Target: Fic family protein from Burkholderiaceae (the sequence may be one domain of it): MFDPFGDYETRGYLRNVDGIKDSDEVKYIEHGFFESNLDAALTYLHAIRGSITYLHFLEVHRILFGEFYPWAGHDRHALGVGRLVGKGQRIQFECSELCQRAVEWGLSAGNNPKTMREKPGMVMGAFAWGHPFLDGNGRTMLLVHAELCHRAGFAIN

Starting binder, a minibinder: MPNKLVLWVLYYLMDFISEAIAFLATTPEDDEEFEEVFEEFTGIIKDAFDEAKKLTDDPEEKELLKKLFKFLVEFLRSNAEEAKAFFKEYKKNR

In silico complex, binder last:
Amino acid sequence: MFDPFGDYETRGYLRNVDGIKDSDEVKYIEHGFFESNLDAALTYLHAIRGSITYLHFLEVHRILFGEFYPWAGHDRHALGVGRLVGKGQRIQFECSELCQRAVEWGLSAGNNPKTMREKPGMVMGAFAWGHPFLDGNGRTMLLVHAELCHRAGFAIN
Amino acid sequence: MPNKLVLWVLYYLMDFISEAIAFLATTPEDDEEFEEVFEEFTGIIKDAFDEAKKLTDDPEEKELLKKLFKFLVEFLRSNAEEAKAFFKEYKKNR
């Protein structure tokens, strides 16, 4: 069960600005914010001069979800919660103290256009394993990954 | 312009795809277990697309959903296999 702020008793929902507890309703609204902020996140990424950094990675999450989640843009380490996170008994991710290091490993490779063209799945795997946020990791990492692909001269779907 | 239904299915699955890549890259002990888990995750993706197909009668939308399903399955396998090689090196240097 994941309620890192202690405001809610129901399983599967996250603290949000409207205090919504029903997990299906939360996810519906969350996807609406993602859709409405997608263009702003992509514009932000395209405007970055030089290498994409971990702070940029965090900022994408804040742009996408900050209107709904007060914790958006902050990783598990900064929030002081979720040292070890998983999905059920099966899926594990990097510990919170090392999540930045894992994402930065992916960014170091992905900022090199040759590496990004040759091994885009390596970069994807590093982001996925790092899993720095309480939620929204996939949507954030896929946008950052898409910008790295664009810089390297190929499109993703 | 991207189709609304197709985009919403994609949005729904983006976090699942991330989690599936991490699991496939790090957890199966051998190729047989990898394939078993991959088929399980493919089934989850298929269920999401089967539900989306019920929301439309448009043959063009159904064809786009079919193409996206095939793409996501291939995307999952390709990225998980590449990430597996990365994790062998990452573990040595962690």

Everything said here about structure and binding comes from computed prediction; none of it has been measured in an experiment.

## F71M

Q: Phe71 sits on helix 3 of the binder. Does F71M reduce the binder's affinity for the target?

A: No, predicted affinity seems steady, and the starting design stays the running best. Phe71 rests against the target's Asn157, and Met71 does the same. Both side chains are large and apolar, so a likely reading is that methionine simply stands in for the ring here. Nothing in this contact seems to demand an aromatic group.

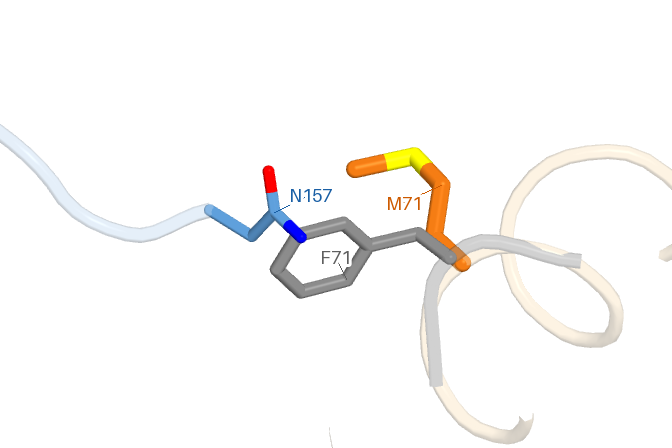
Close-up of F71M, with the old side chain in gray, the new one in orange and the target's Asn157 in blue. Dashes in these pictures mark polar contacts in a single prediction; the text counts only contacts that most of the models share.

## A22M

Q: Ala22 is on helix 1 of the binder. Tell me plainly whether A22M helps or harms the binder's binding.

A: It harms it, and by a large margin in the prediction; the running best is unchanged. Ala22 sits against the target's Phe93 and Ala128. Met22 keeps both neighbors and adds Trp129, yet contacts around it disappear: the binder's Tyr11 loses Glu35, Asp15 loses Gly136 and Thr26 loses Trp129. Methionine is much bigger than alanine, so the extra bulk probably disturbs a close fit.

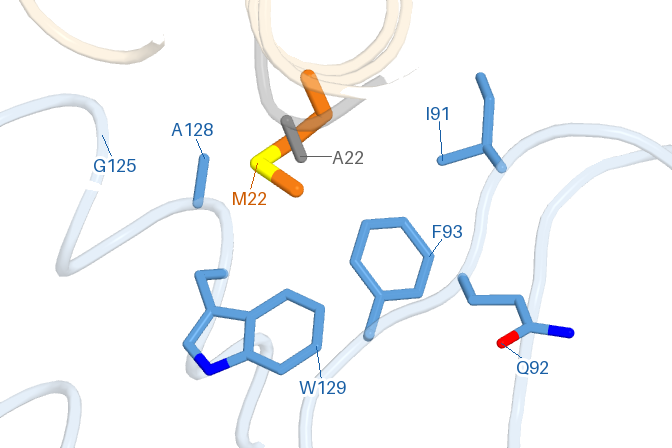
Close-up of A22M, showing the target's Ile91, Gln92, Phe93, Gly125, Ala128 and Trp129.

## I21T

Q: Ile21 neighbors Ala22 on helix 1. If I21T were made, would you call the result a stronger or weaker binder?

A: Weaker, by prediction, so the mutation is not kept. Ile21 packs against the target's Ala128, while Thr21 has only a marginal contact with Gly125. Elsewhere, Phe71 picks up Ile156, but Met14 lets go of Phe34 and Asp15 of Gly136. Threonine is smaller and more polar than isoleucine, which may suit this apolar patch less well.

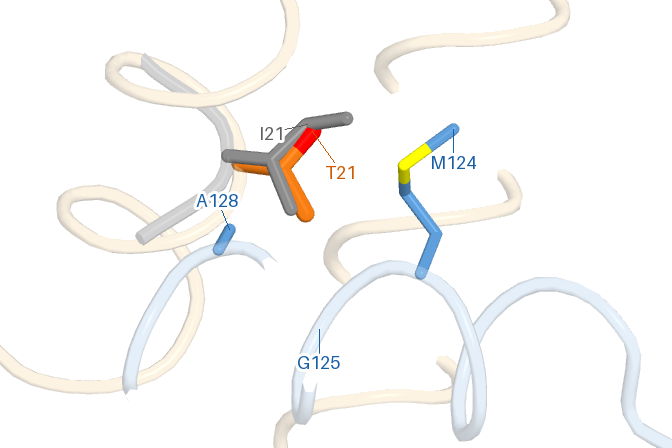
Close-up of I21T, showing the target's Met124, Gly125 and Ala128.

## L5Y

Q: Leu5 lies near the start of helix 1. How is the thermodynamic favourability of binding affected by L5Y?

A: It goes up, according to the prediction, and L5Y is carried forward in the new running best. The contacts do not explain why. Neither Leu5 nor Tyr5 has a steady contact with the target. Farther away, the binder's Asp15 gains packing against Arg139, while Phe86 loses Ala126 and Asn93 loses Trp105. That mixed exchange gives no clear cause, so the gain is best noted without a mechanism.

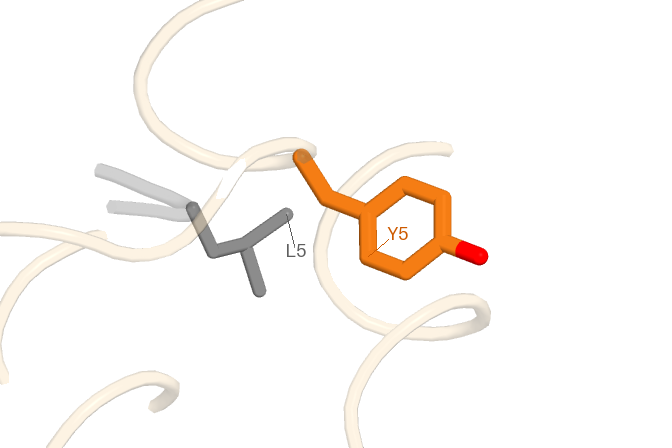
Close-up of L5Y, where no target residue is close enough to be drawn.

## R94K

Q: Arg94 is in the loop at the binder's C-terminal end. Tell me whether the R94K variant gains or loses affinity for the target.

A: Neither; predicted affinity is about unchanged, and the running best keeps its arginine. Arg94 forms a salt bridge with the target's Glu94 and also packs against Glu94 and Leu98. Lys94 gives up the packing but retains the salt bridge. Both residues carry a positive charge, and that shared feature is probably what matters most opposite an acidic partner.

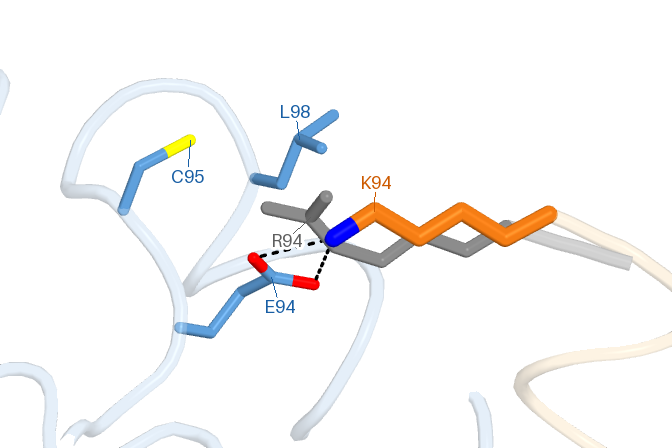
Close-up of R94K, showing the target's Glu94, Cys95 and Leu98.

## F16L

Q: Phe16 is on helix 1. Does F16L reduce the binder's affinity for the target?

A: No, affinity is predicted to hold roughly steady, and the running best stays put. Phe16 touches the target's Pro4 and Phe5, whereas Leu16 has no lasting contact. Phe86 regains Ala126 in this mutant, and Glu19 loses Phe93. Since the ring's own contacts vanish at little predicted cost, they probably contribute little to binding.

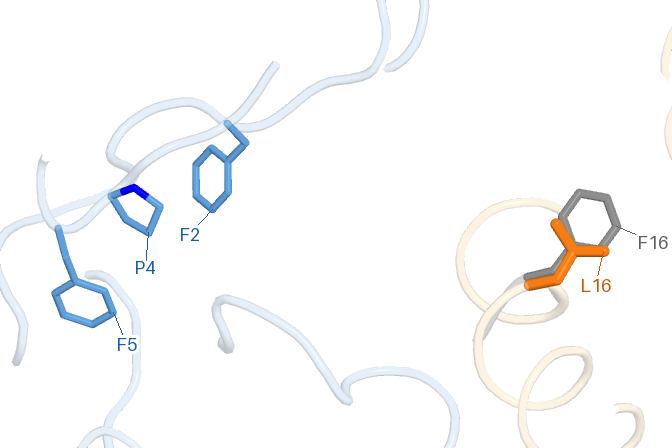
Close-up of F16L, showing the target's Phe2, Pro4 and Phe5.

## A25Q

Q: Ala25 is farther along helix 1. Tell me plainly whether A25Q helps or harms the binder's binding.

A: It helps, in the prediction, and joins L5Y in the new running best. Ala25 has no steady target contact. Gln25 packs against the target's Gly125, and its side chain hydrogen-bonds to that residue's backbone. Around it, Thr27 gains Arg90 and Tyr90 gains Ala102, while Glu19 loses Lys87 and Phe23 loses Arg90 and Ile91. The likeliest reason for the gain is that glutamine brings a polar group that alanine lacks.

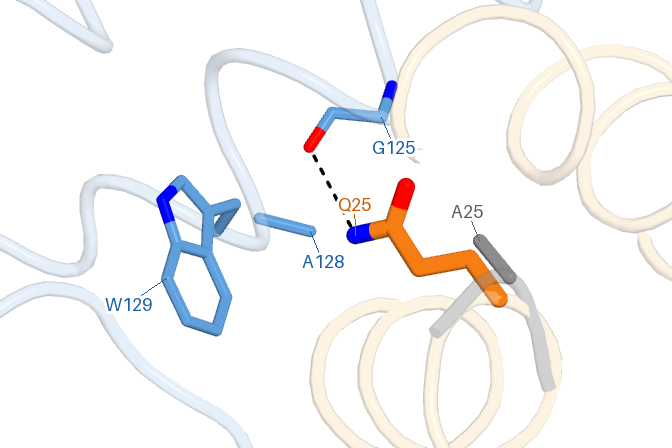
Close-up of A25Q, showing the target's Gly125, Ala128 and Trp129.

## E19A

Q: Glu19 is on helix 1. If E19A were made, would you call the result a stronger or weaker binder?

A: Neither; the prediction puts it level with the running best, which is retained. In that design Glu19 has no steady contact with the target, and Ala19 only grazes Phe93. Nearby, Phe23 gains Arg90 as Thr27 loses it. With no settled partner for the glutamate at this stage, removing its charge plausibly costs little.

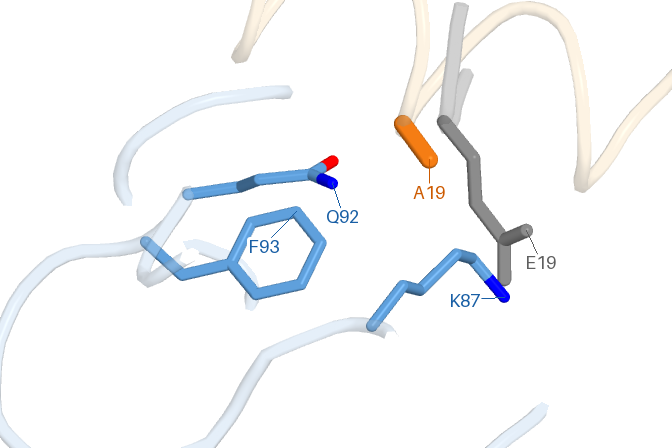
Close-up of E19A, showing the target's Lys87, Gln92 and Phe93.

## F87M

Q: Phe87 is on helix 3. How is the thermodynamic favourability of binding affected by F87M?

A: It is essentially unaffected, as far as the prediction shows, and Phe87 remains in the running best. Phenylalanine packs against the target's Trp129, and so does methionine. Ala85 gains Met122 while Arg94 loses Leu98. As both side chains are sizeable and apolar, either one probably serves beside this tryptophan.

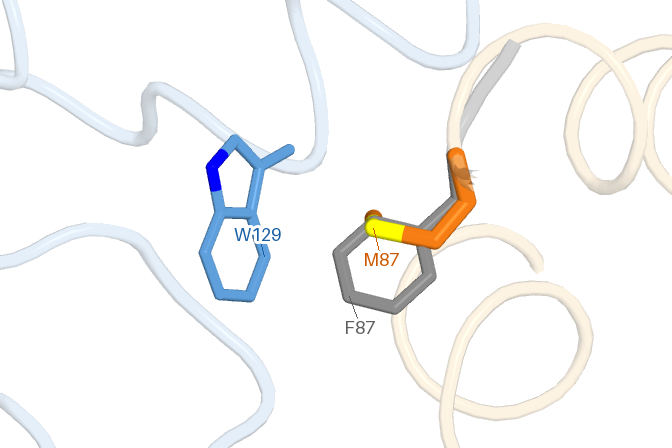
Close-up of F87M, showing the target's Trp129.

## Q25H

Q: Position 25 now holds glutamine. Tell me whether the Q25H variant gains or loses affinity for the target.

A: It loses affinity in the prediction, so Gln25 stays. His25 still packs against the target's Gly125, but the hydrogen bond to that residue's backbone is gone. The mutant does gain contacts elsewhere: Phe23 meets Arg90 and Ile91, and Glu40 forms a salt bridge with Arg90, although Thr27 loses Arg90. These do not appear to compensate. Together with A25Q, this suggests that glutamine's hydrogen bond is worth having.

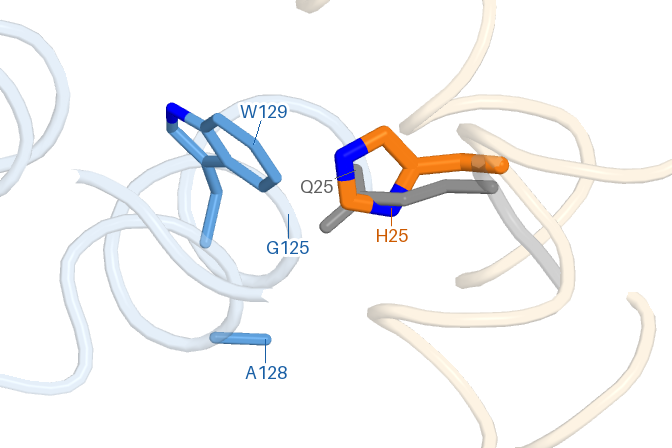
Close-up of Q25H, showing the target's Gly125, Ala128 and Trp129.

## Y11R

Q: Tyr11 is on helix 1. Does Y11R reduce the binder's affinity for the target?

A: Yes, affinity seems to fall sharply in the prediction, and the running best keeps Tyr11. The tyrosine packs against the target's His31, Phe34 and Glu35. Arg11 retains Phe34 and forms a salt bridge with Glu35, but loses His31. A new charge pair is therefore not enough to rescue the mutant. Arginine lacks an aromatic ring, which probably matters beside His31 and Phe34.

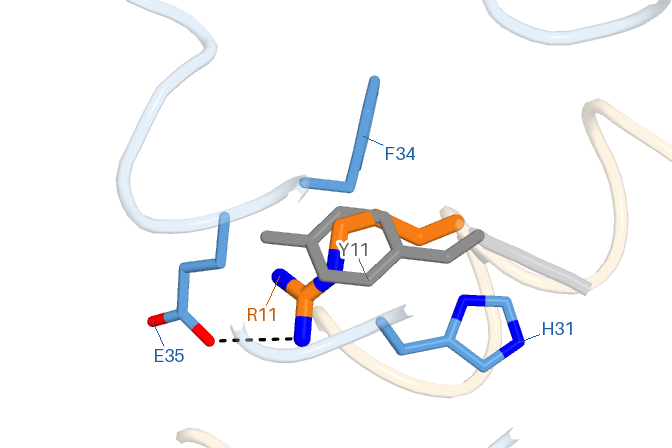
Close-up of Y11R, showing the target's His31, Phe34 and Glu35.

## E29S

Q: Glu29 is in the loop after helix 1. Tell me plainly whether E29S helps or harms the binder's binding.

A: Neither, really; predicted binding is about the same, and the mutation is not carried forward. Glu29 makes only a glancing contact with the target's Arg90, and Ser29 makes no steady one. Opposite charges could attract here in principle, but so slight a contact probably gives the glutamate little to contribute.

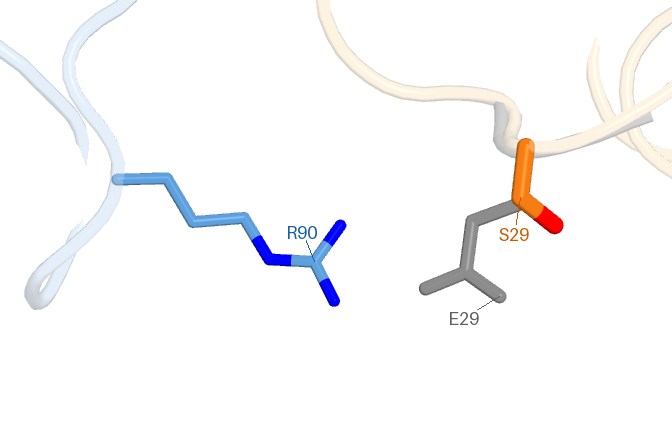
Close-up of E29S, showing the target's Arg90.

## F23H

Q: Phe23 is on helix 1. If F23H were made, would you call the result a stronger or weaker binder?

A: Stronger, by prediction, and F23H joins L5Y and A25Q in the new running best. Phe23 packs against the target's Gln92; His23 turns up against Arg90 and Ile91 instead. Other contacts shift too: Trp8 gains Lys27, Glu19 gains Lys87 and Glu40 gains a salt bridge with Arg90, while Thr27 loses Arg90. Histidine keeps an aromatic ring but is more polar than phenylalanine, which may suit a surface that includes a charged arginine.

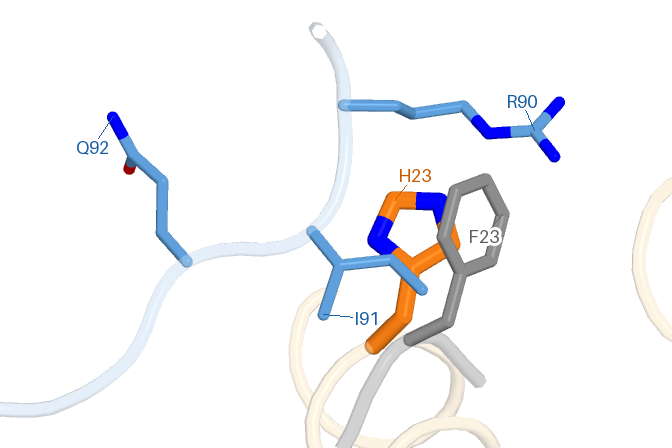
Close-up of F23H, showing the target's Arg90, Ile91 and Gln92.

## Y12Q

Q: Tyr12 is on helix 1, next to Tyr11. How is the thermodynamic favourability of binding affected by Y12Q?

A: It is predicted to stay about where it was, and the running best is unchanged. Tyr12 just brushes the target's His31, while Gln12 packs against both His31 and Phe2. Phe16 also gains Phe2, and Glu19 gains Phe5. Why these added contacts bring no predicted benefit is not clear from the contacts themselves.

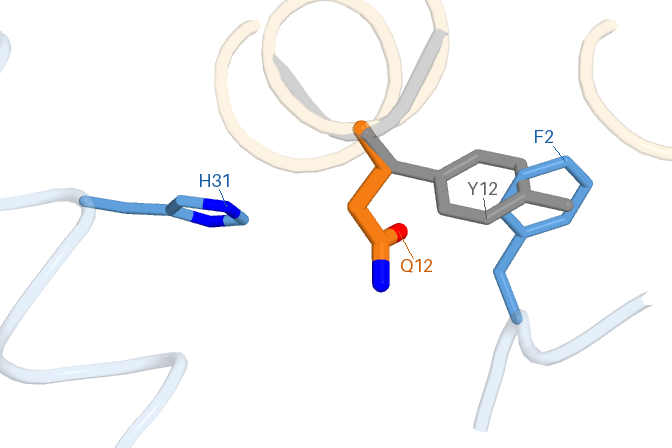
Close-up of Y12Q, showing the target's Phe2 and His31.

## F86P

Q: Phe86 is on helix 3. Tell me whether the F86P variant gains or loses affinity for the target.

A: Neither; predicted affinity is about unchanged, and Phe86 stays in the running best. Phenylalanine packs against the target's Lys119 and Met122, and Pro86 keeps only Met122. Tyr90 loses its hydrogen bond to Glu94 and its packing against Trp129. Those losses, and proline's usual poor fit within a helix, would suggest a penalty, so the contacts leave this result unexplained.

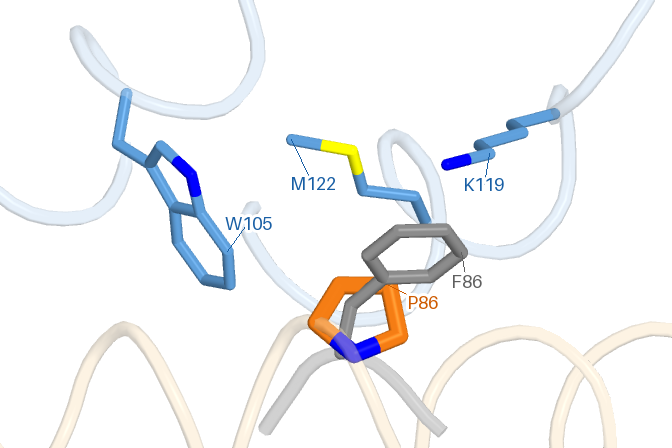
Close-up of F86P, showing the target's Trp105, Lys119 and Met122.

## F71M, on the current background

Q: Position 71 comes up again, now in a binder carrying L5Y, A25Q and F23H. Does F71M reduce the binder's affinity for the target?

A: No, affinity again seems steady in the prediction, and Phe71 is retained. Phenylalanine packs against the target's Asn157, while Met71 makes only a faint contact with it this time. The outcome matches the one on the starting background, so this contact probably carries little weight with either side chain.

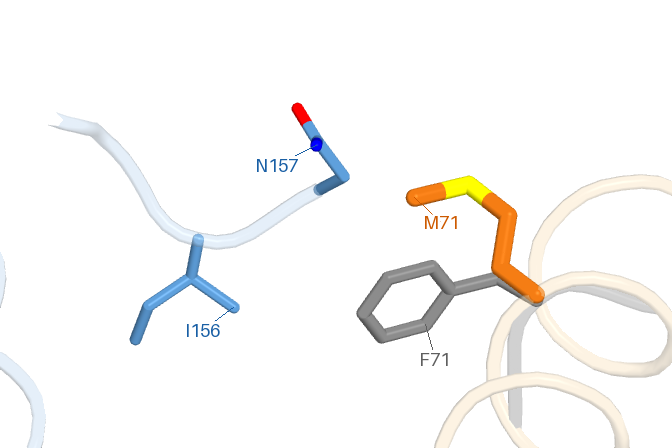
Close-up of F71M on the current background, showing the target's Ile156 and Asn157.

## S78K

Q: Ser78 is on helix 3. Tell me plainly whether S78K helps or harms the binder's binding.

A: Neither, in the prediction; the mutant is comparable and the running best stands. Neither Ser78 nor Lys78 has a steady contact with the target. Elsewhere, the backbone of the binder's Asn93 gains a hydrogen bond to Arg101, and Lys4 loses Tyr28. A side chain without a target partner plausibly has little direct influence, even when it brings a charge.

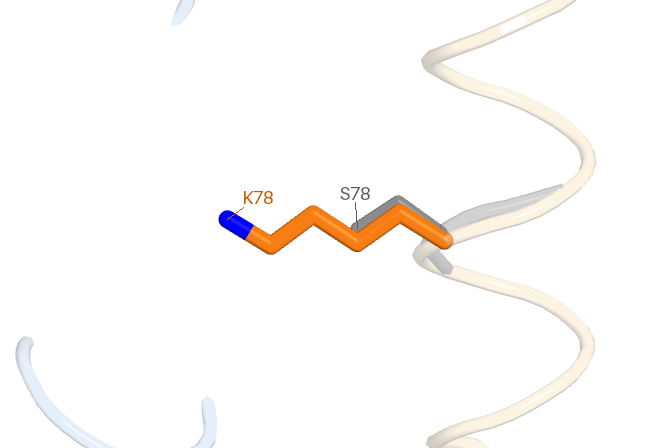
Close-up of S78K, where no target residue is close enough to be drawn.

## W8K

Q: Trp8 is on helix 1. If W8K were made, would you call the result a stronger or weaker binder?

A: Neither; it is predicted to be comparable to before, and Trp8 remains. Tryptophan packs against the target's Lys27 and His31 and hydrogen-bonds to His31. Lys8 barely reaches His31, and Lys4 loses Tyr28. The contacts alone would suggest a loss, so they do not account for the steady result. Trp8 looks less important than its contacts imply.

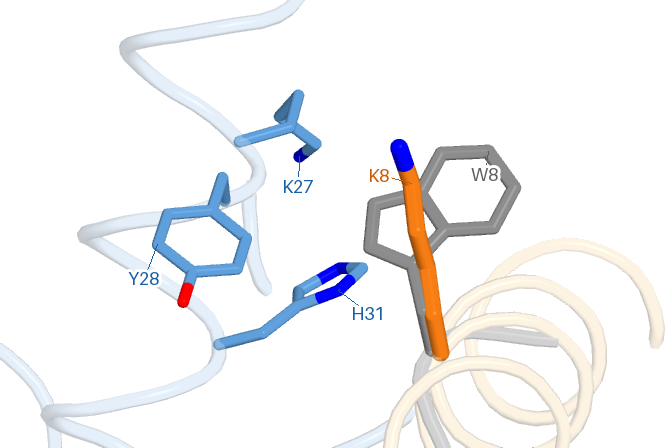
Close-up of W8K, showing the target's Lys27, Tyr28 and His31.

## The final design

The overall best carries L5Y, A25Q and F23H, and is predicted to bind far better than the starting design: MPNKYVLWVLYYLMDFISEAIAHLQTTPEDDEEFEEVFEEFTGIIKDAFDEAKKLTDDPEEKELLKKLFKFLVEFLRSNAEEAKAFFKEYKKNR

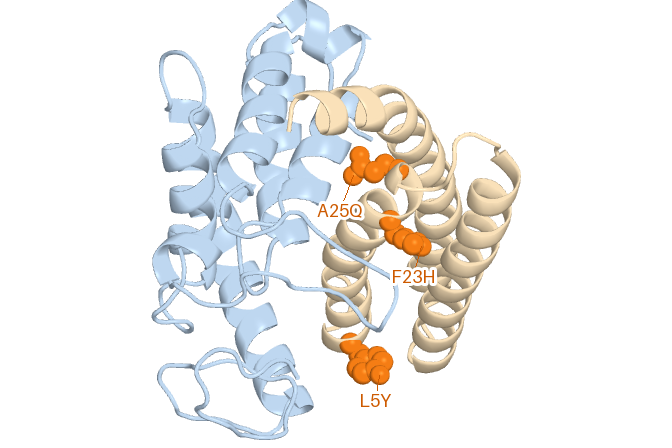
The whole final complex, with the target in pale blue, the binder in pale orange and the side chains that differ from the start shown as orange spheres.

## What this target wants from a binder

The predictions favor a helix 1 whose side chains match the target closely. Position 11 wants tyrosine beside His31, Phe34 and Glu35; arginine fares far worse despite its salt bridge. Position 21 favors apolar isoleucine over threonine near Ala128. Position 22 favors small alanine between Phe93 and Ala128, and methionine's bulk is heavily penalized. At position 25, glutamine beats both alanine and histidine, probably through its hydrogen bond to Gly125's backbone. At position 23, histidine beats phenylalanine near Arg90 and Ile91, though the accompanying contact changes blur the reason. Tyrosine at position 5 is also favored, for no visible reason.

Other positions look forgiving. Methionine can replace phenylalanine at 71 and 87, and lysine can replace arginine at 94, where a positive charge faces Glu94. Large contacts at 8, 16 and 86 can shrink without a clear predicted cost. Asp15, which pairs with Arg139, and Phe75, which packs against Met124 and Leu142, remain in the final interface, but their importance is untested.

What to avoid, then, is extra bulk at 22, lost apolar character at 21, and trading the ring at 11 for a charge. More broadly, a new contact is not a reliable sign of stronger predicted binding: it matters what is given up to make it.